Nanobody mutations against a Paraburkholderia glutaredoxin family protein

The target, a glutaredoxin family protein from Paraburkholderia: MQTRTKPPRLVLYGRAWCHLCDDMHAALAPLAAAAGAQIEVIDVDSDPAFQALYDELVPVLLGDGVELCHYHLDEARVRAALGLGV

The starting nanobody, numbered sequentially along its chain: EVQLVESGGGLVQPGGSLRLSCTASGMDFGDAPLGWYRQAPGNQRELAATINGDDRIYYADSVKGRFTISRDKNTVYLQMNSLKPEDTAVYYCHLLHLGESGRSASYWGQGTQVTVSS

Predicted starting complex, target first:
Amino acid sequence: MQTRTKPPRLVLYGRAWCHLCDDMHAALAPLAAAAGAQIEVIDVDSDPAFQALYDELVPVLLGDGVELCHYHLDEARVRAALGLGV
Amino acid sequence: EVQLVESGGGLVQPGGSLRLSCTASGMDFGDAPLGWYRQAPGNQRELAATINGDDRIYYADSVKGRFTISRDKNTVYLQMNSLKPEDTAVYYCHLLHLGESGRSASYWGQGTQVTVSS
Repeated sequence: MQTRTKPPRLVLYGRAWCHLCDDMHAALAPLAAAAGAQIEVIDVDSDPAFQALYDELVPVLLGDGVELCHYHLDEARVRAALGLGV
Repeated sequence: EVQLVESGGGLVQPGGSLRLSCTASGMDFGDAPLGWYRQAPGNQRELAATINGDDRIYYADSVKGRFTISRDKNTVYLQMNSLKPEDTAVYYCHLLHLGESGRSASYWGQGTQVTVSS
């Protein structure tokens, strides 16, 4: 196994007209920037499979496909996933 | 190139069981939703069940309690029990790949026919 470290792929599932989604994105942005990670924002309403899986969790943030938090940013868990210090 | 290969369809009597499988190949699908849509004659394709890479599962109300979805790496299975005539449809494996810049892409299998009839 290669021993390279890189940030996880961040996927934020949200929707239009969603204040919690906007808040989570705003809180996430500086953490992602500090780690050199890109944030992929997915509109859950763009496909029935996204709605089926995530509608009740929006906003939900995944790192490499594993849920890090939903509704509100968990800064400690996100920092740990991104390899950031305190 | 992404490929989805389905199997397991067939003709079965009401109350019977079938198990569908679908194997995805061609790229790393680790966390992408992978599941099953179905399309009865004259109807639009509808989502029956799907599972993501973190074991989050969805079932349509019409199949809850009778169908079980499971996943082993790049293979997804649909165990269909207590089958009814209204379950008659072509079942399509569906991969919802997460691309760059917030784009996603749907990939579909060829479809496998399930027929529930006396």

Every structure here is modelled, and every verdict on binding is a prediction drawn from those models, not a measurement.

1. Problem: I'm tempted to drop a mutant with isoleucine in place of Leu98 and glutamate in place of Gly99, both in CDR3. Would we miss a better binder? Solution: Yes, keep it; it is predicted to bind better than the start. Like leucine, Ile98 touches the target's Val11 and Phe50 and hydrogen-bonds through its backbone to Arg9, but it also rests against Arg9 and Ile42. Glu99 loses glycine's backbone bond to Arg9, while the binder's Asp31 gains a salt bridge to that arginine. Fuller hydrophobic contact and the new charge pair may both help, though we cannot credit either mutation alone. Both carry forward in the current lead.

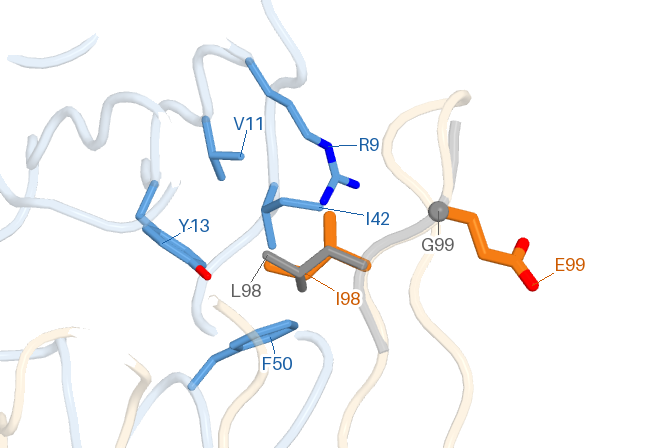
Isoleucine in place of Leu98 and glutamate in place of Gly99, with old side chains gray, new ones orange, and the target's Arg9, Val11, Tyr13, Ile42 and Phe50 blue. Here and below, any dashes link polar atoms that lie close in one sampled model; the discussion ignores those that don't recur across predictions.

2. Problem: How would you rate aspartate in place of Glu99 for affinity: positive, negative or null? Solution: Negative, the model predicts. The charge stays and the side chain shortens by one carbon. Both acids only graze the target's Arg9 and Glu40, and the binder's Ile98 even adds a contact with the target's Tyr13, so the contacts don't explain the decline. Glu99 stays.

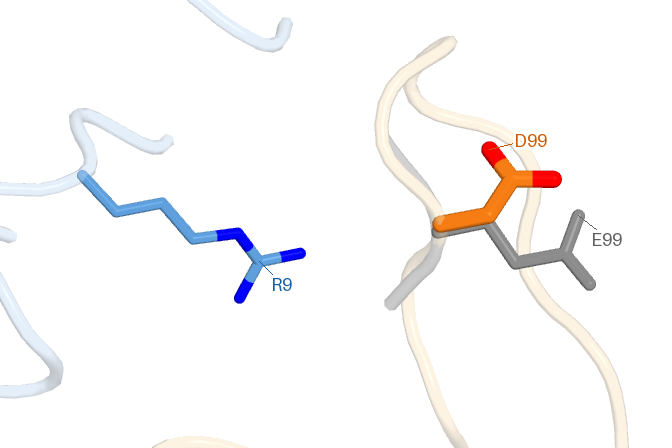
Aspartate in place of Glu99, shown with the target's Arg9.

3. Problem: Should we expect methionine in place of Asp54 in CDR2, with histidine in place of Leu96 in CDR3, to boost binding? Solution: No, expect a steep decline. Asp54 touches the target's Val66 and hydrogen-bonds to the backbone of Glu67; methionine lies against Gly65 and Val66 without that bond. His96 keeps leucine's contacts with the target's Asp47 and Phe50 and adds a hydrogen bond to Asp47. Elsewhere, the binder's Pro33 and Asn52 gain contacts while its Arg56 and Ser104 lose some. The missing bond or a polar ring beside the target's Phe50 could be responsible. We keep neither mutation.

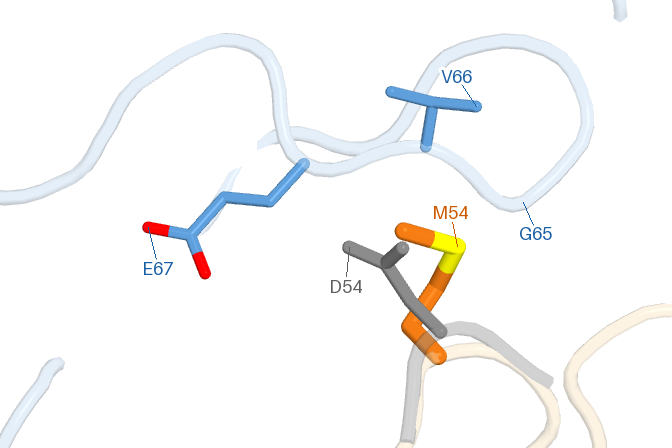
Methionine in place of Asp54, shown with the target's Gly65, Val66 and Glu67.

4. Problem: Suppose I leave out methionine in place of Arg56, in CDR2. Am I passing up a better binder? Solution: No, drop it; predicted binding declines. Both long side chains lie along the target's helical Leu53, Tyr54 and Leu57, so the contacts alone give no reason. Arginine's positive charge may matter, since in the starting model it forms a salt bridge with the target's Glu67.

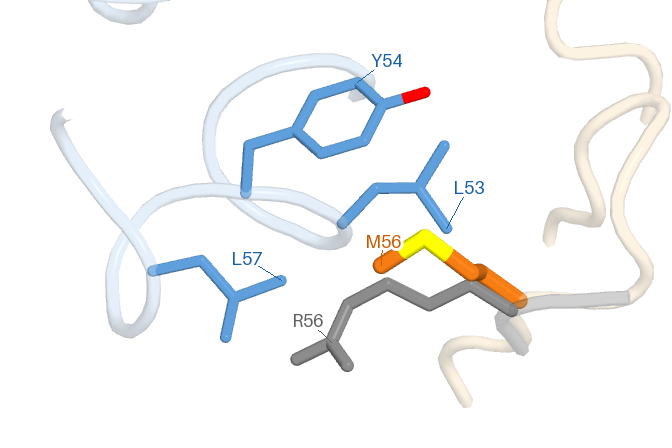
Methionine in place of Arg56, shown with the target's Leu53, Tyr54 and Leu57.

5. Problem: Is serine in place of Asp54 positive, negative or null for affinity? Solution: Strongly negative, by prediction. Serine hydrogen-bonds to the target's backbone at both Gly65 and Glu67, but gives up the Val66 contact. The binder's Arg56 comes away from the target's Leu53 and Tyr54, and its Asp31 loses the salt bridge to Arg9. New contacts from the binder's Asp31 to Leu62 and Ile98 to Tyr13 apparently do not compensate. Aspartate may help hold its neighbors in position, so it stays.

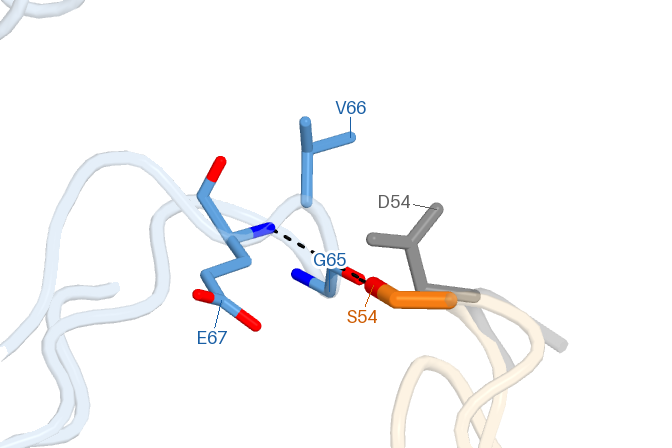
Serine in place of Asp54, shown with the target's Gly65, Val66 and Glu67.

6. Problem: Do you expect a boost from arginine in place of Tyr58, in CDR2? Solution: No, binding is predicted to fall sharply. Tyrosine rests on the target's Ala52, a small helical residue that a flat ring can cover. The arginine mutant yields no reliable model of the complex, so we can only infer that a flexible, charged chain suits this nonpolar spot poorly. Tyr58 stays.

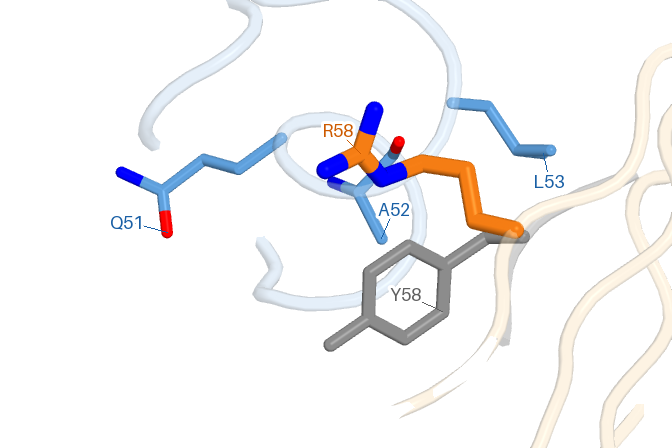
Arginine in place of Tyr58, overlaid on the current lead's pose with the target's Gln51, Ala52 and Leu53.

7. Problem: I'm inclined to skip phenylalanine in place of Leu96. Would that cost us a better binder? Solution: No, skip it; computed binding is far weaker. Leucine fits against the target's Asp47 and Phe50. Phenylalanine is hydrophobic too, yet this mutant cannot be placed on the target with confidence. The space may not accept a rigid ring, which would also fit the earlier mutant containing histidine here.

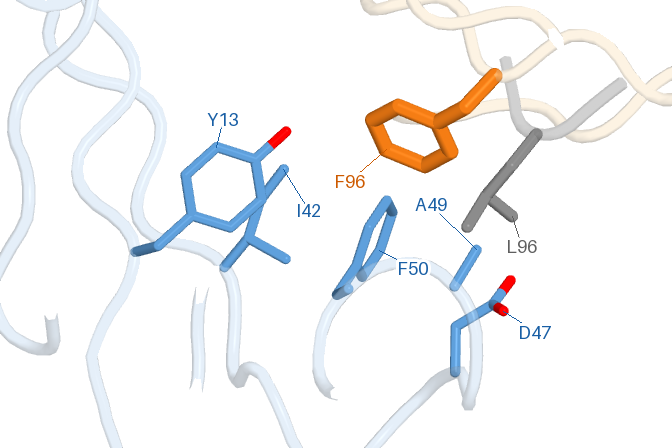
Phenylalanine in place of Leu96, shown with the target's Tyr13, Ile42, Asp47, Ala49 and Phe50.

8. Problem: Rate phenylalanine in place of Ile98: positive, negative or null? Solution: Very negative, in the model. Isoleucine nestles among the target's Arg9, Val11, Ile42 and Phe50, with its backbone bonded to Arg9. With phenylalanine, no trustworthy pose emerges. Leucine and isoleucine both fit here, so the larger ring probably crowds the site. We keep Ile98.

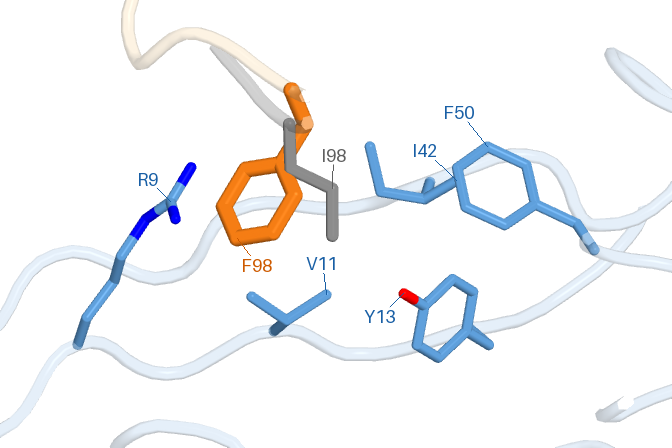
Phenylalanine in place of Ile98, overlaid on the current lead's pose with the target's Arg9, Val11, Tyr13, Ile42 and Phe50.

9. Problem: Should tyrosine in place of Asn52, together with valine in place of Arg56, both in CDR2, strengthen binding? Solution: No, expect a large drop. In the current lead, Asn52 hydrogen-bonds to the target's Tyr54, and Arg56 stretches across Leu53, Tyr54 and Leu57. The mutant's position on the target is uncertain. Tyrosine may be too bulky, valine too short, or both; this pair cannot tell us which, and neither is kept.

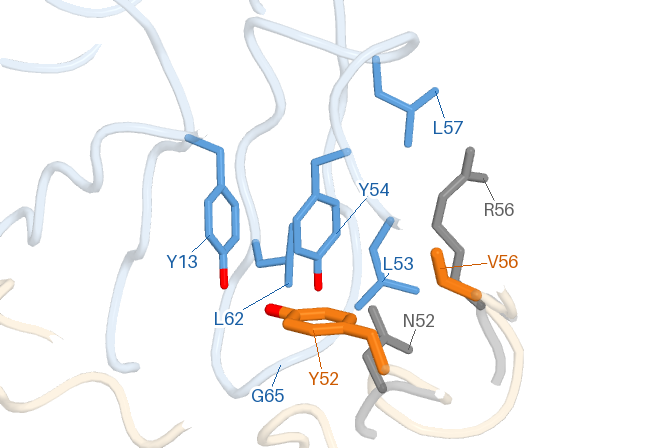
Tyrosine in place of Asn52 and valine in place of Arg56, overlaid on the current lead's pose with target residues including Leu53, Tyr54 and Leu57.

10. Problem: I might set aside glutamate in place of Tyr58, paired with arginine in place of Ser106 in CDR3. Would I miss an improvement? Solution: No, set it aside; it is predicted to bind far worse. Ser106 only brushes the target's Asp47. Arginine could in principle pair with that acid, but there is no dependable pose to show it. Glutamate, like arginine before it, replaces the ring covering the target's Ala52 with a charge. That is a plausible cause, though the second mutation may contribute.

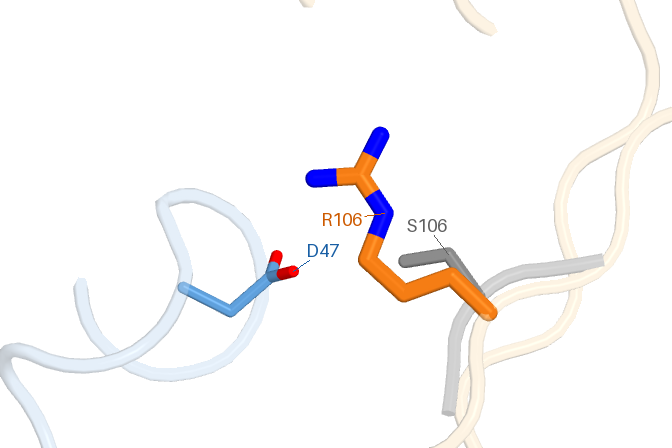
Arginine in place of Ser106, overlaid on the current lead's pose with the target's Asp47.

11. Problem: What is your rating for tyrosine in place of Arg56: positive, negative or null? Solution: The prediction is heavily negative. Tyrosine keeps the contacts with the target's Tyr54 and Leu57, and touches and hydrogen-bonds to Glu67, but loses Leu53. Meanwhile the binder's Asp54 loses both its contact with the target's Val66 and its bond to the Glu67 backbone. The new hydrogen bond seems to come at a neighbor's expense, and Arg56 stays.

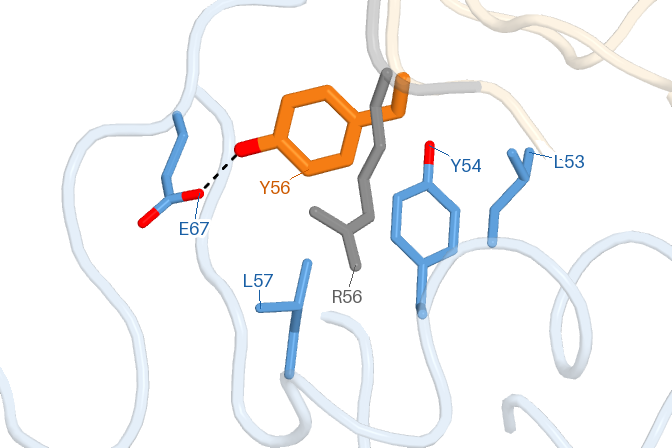
Tyrosine in place of Arg56, shown with the target's Leu53, Tyr54, Leu57 and Glu67.

12. Problem: Should we expect isoleucine in place of Pro33, in CDR1, to boost binding? Solution: Yes, a large boost is predicted. Both residues sit against the target's Phe50 and Leu53, so new partners are not the explanation. A branched hydrophobic side chain may cover this face of the helix more fully, and removing proline may let the loop settle differently. This mutant becomes the current lead.

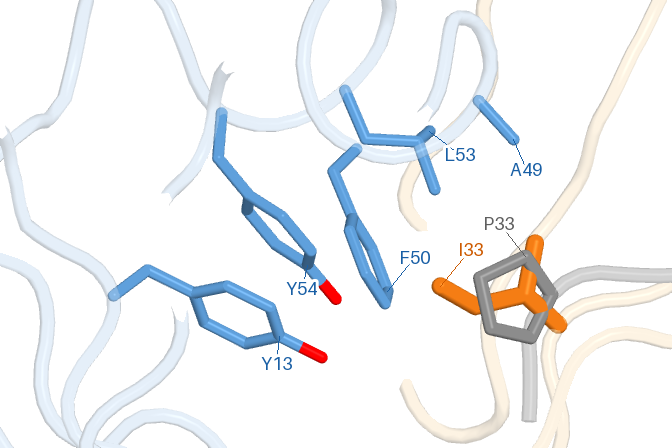
Isoleucine in place of Pro33, shown with the target's Tyr13, Ala49, Phe50, Leu53 and Tyr54.

13. Problem: I'm tempted to discard tryptophan in place of Arg56. Would a better binder go with it? Solution: No, discard it; modelled binding falls a long way. In the current lead, Arg56 lies along the target's Leu53, Tyr54 and Leu57 and also hydrogen-bonds to the Leu53 backbone. Tryptophan gives no convincing pose. Every replacement so far sacrifices part of arginine's combination of reach, flexibility and charge, which may be what this site needs.

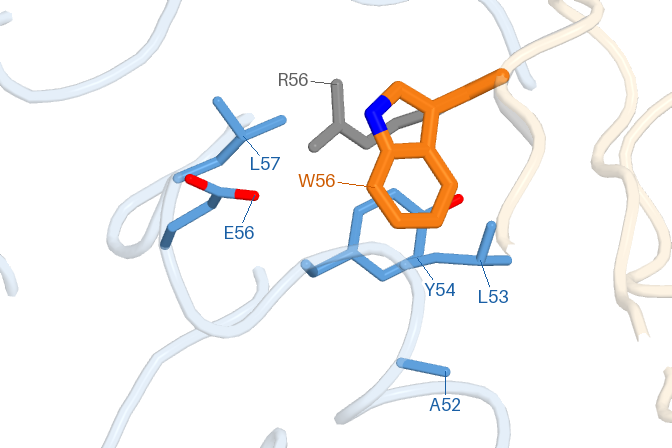
Tryptophan in place of Arg56, overlaid on the current lead's pose with target residues including Leu53, Tyr54 and Leu57.

14. Problem: Would you call proline in place of His94, at the base of CDR3, positive, negative or null? Solution: Negative by a wide margin, the model says. Histidine only skims the target's Asp47, and proline makes no lasting contact. Yet farther along the loop, the binder's Ile98 loses the target's Ile42, its Ser104 loses Phe50, and its Glu99 loses a backbone bond to Arg9 that is present in the current lead. The framework gains contacts, with Tyr37 bonding to the target's Asp47 and Leu47 touching Pro48 and Ala49. Proline restricts the backbone and probably shifts the whole loop. His94 stays.

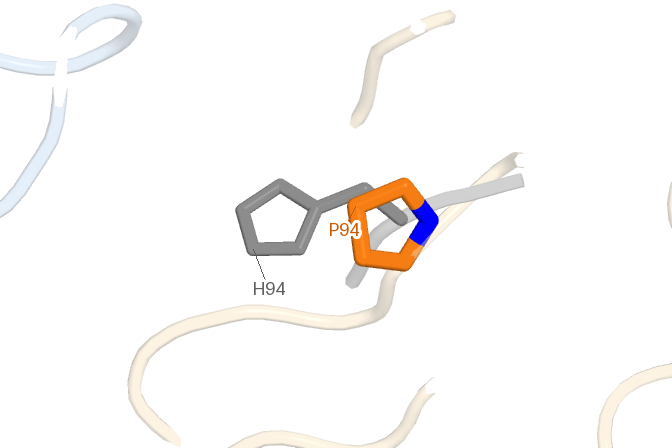
Proline in place of His94, with the previous binder overlaid on the new pose and no target residue near enough to draw.

15. Problem: Is a boost likely from phenylalanine in place of Asn52? Solution: No, expect much weaker binding. Phenylalanine has no side-chain group to replace asparagine's hydrogen bond to the target's Tyr54, and the model finds no credible arrangement for the complex. Together with the earlier mutant containing tyrosine here, this suggests a site suited to a small polar residue. We keep Asn52.

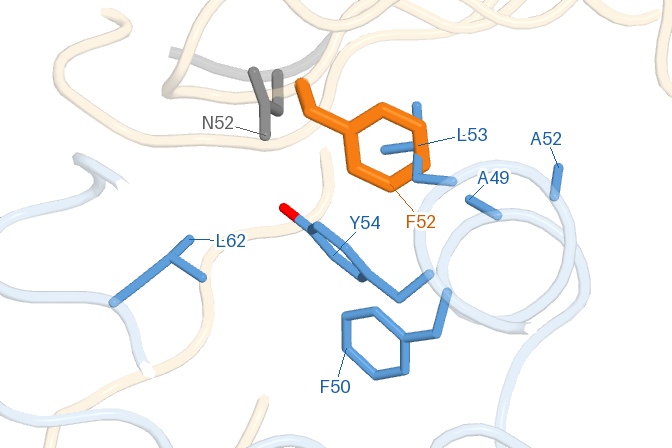
Phenylalanine in place of Asn52, overlaid on the current lead's pose with target residues including Phe50, Leu53, Tyr54 and Leu62.

16. Problem: With Ile33 now present, I'm tempted to pass over serine in place of Asp54. Would we miss a better binder? Solution: No, pass it over; predicted binding declines, though less steeply than before. Here aspartate simply touches the target's Val66, and serine trades that for a hydrogen bond to the Gly65 backbone. Aspartate's charge or shape seems to be worth more than that bond in either background.

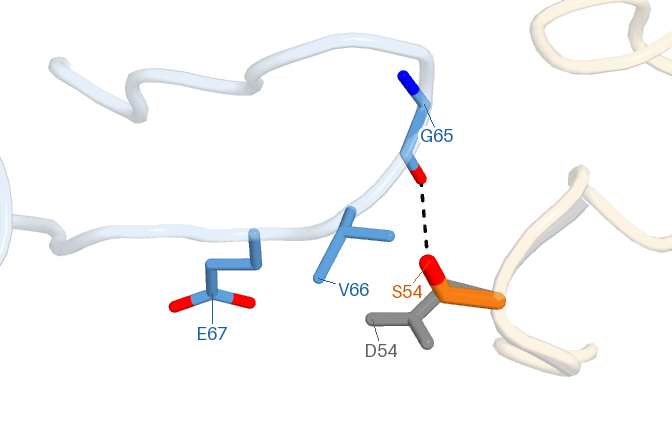
Serine in place of Asp54 in the Ile33 background, shown with the target's Gly65, Val66 and Glu67.

The best design overall is mutant 12, which carries Ile33, Ile98 and Glu99. Its interface is modelled with confidence, and it is predicted to bind far better than the start.

Its sequence: EVQLVESGGGLVQPGGSLRLSCTASGMDFGDAILGWYRQAPGNQRELAATINGDDRIYYADSVKGRFTISRDKNTVYLQMNSLKPEDTAVYYCHLLHIEESGRSASYWGQGTQVTVSS

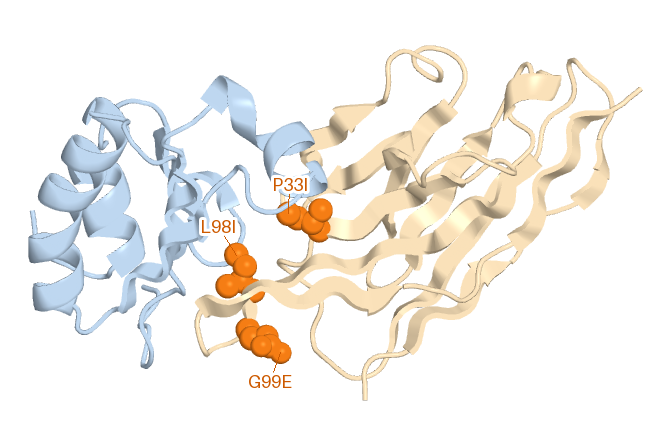
The final complex, with the target pale blue, the binder pale orange, and side chains that differ from the start as orange spheres.

So what does this target want? The predictions favor branched aliphatic side chains around its Phe50. The binder's Ile33 covers Phe50 and Leu53, its Leu96 meets Asp47 and Phe50, and its Ile98 reaches Phe50 and the strand residues Val11, Tyr13 and Ile42. The target's Arg9 takes a salt bridge from the binder's Asp31 and backbone bonds from Ile98 and Glu99, where glutamate is preferred to aspartate.

In CDR2, the models favor a small polar Asn52 for the target's Tyr54, an acidic Asp54 beside its Val66, a long, charged Arg56 along its Leu53 to Leu57, and an aromatic Tyr58 over its Ala52. They argue against aromatic rings at binder positions 52, 56, 96 and 98, charge at 58, proline at 94, and giving up established contacts for one extra hydrogen bond.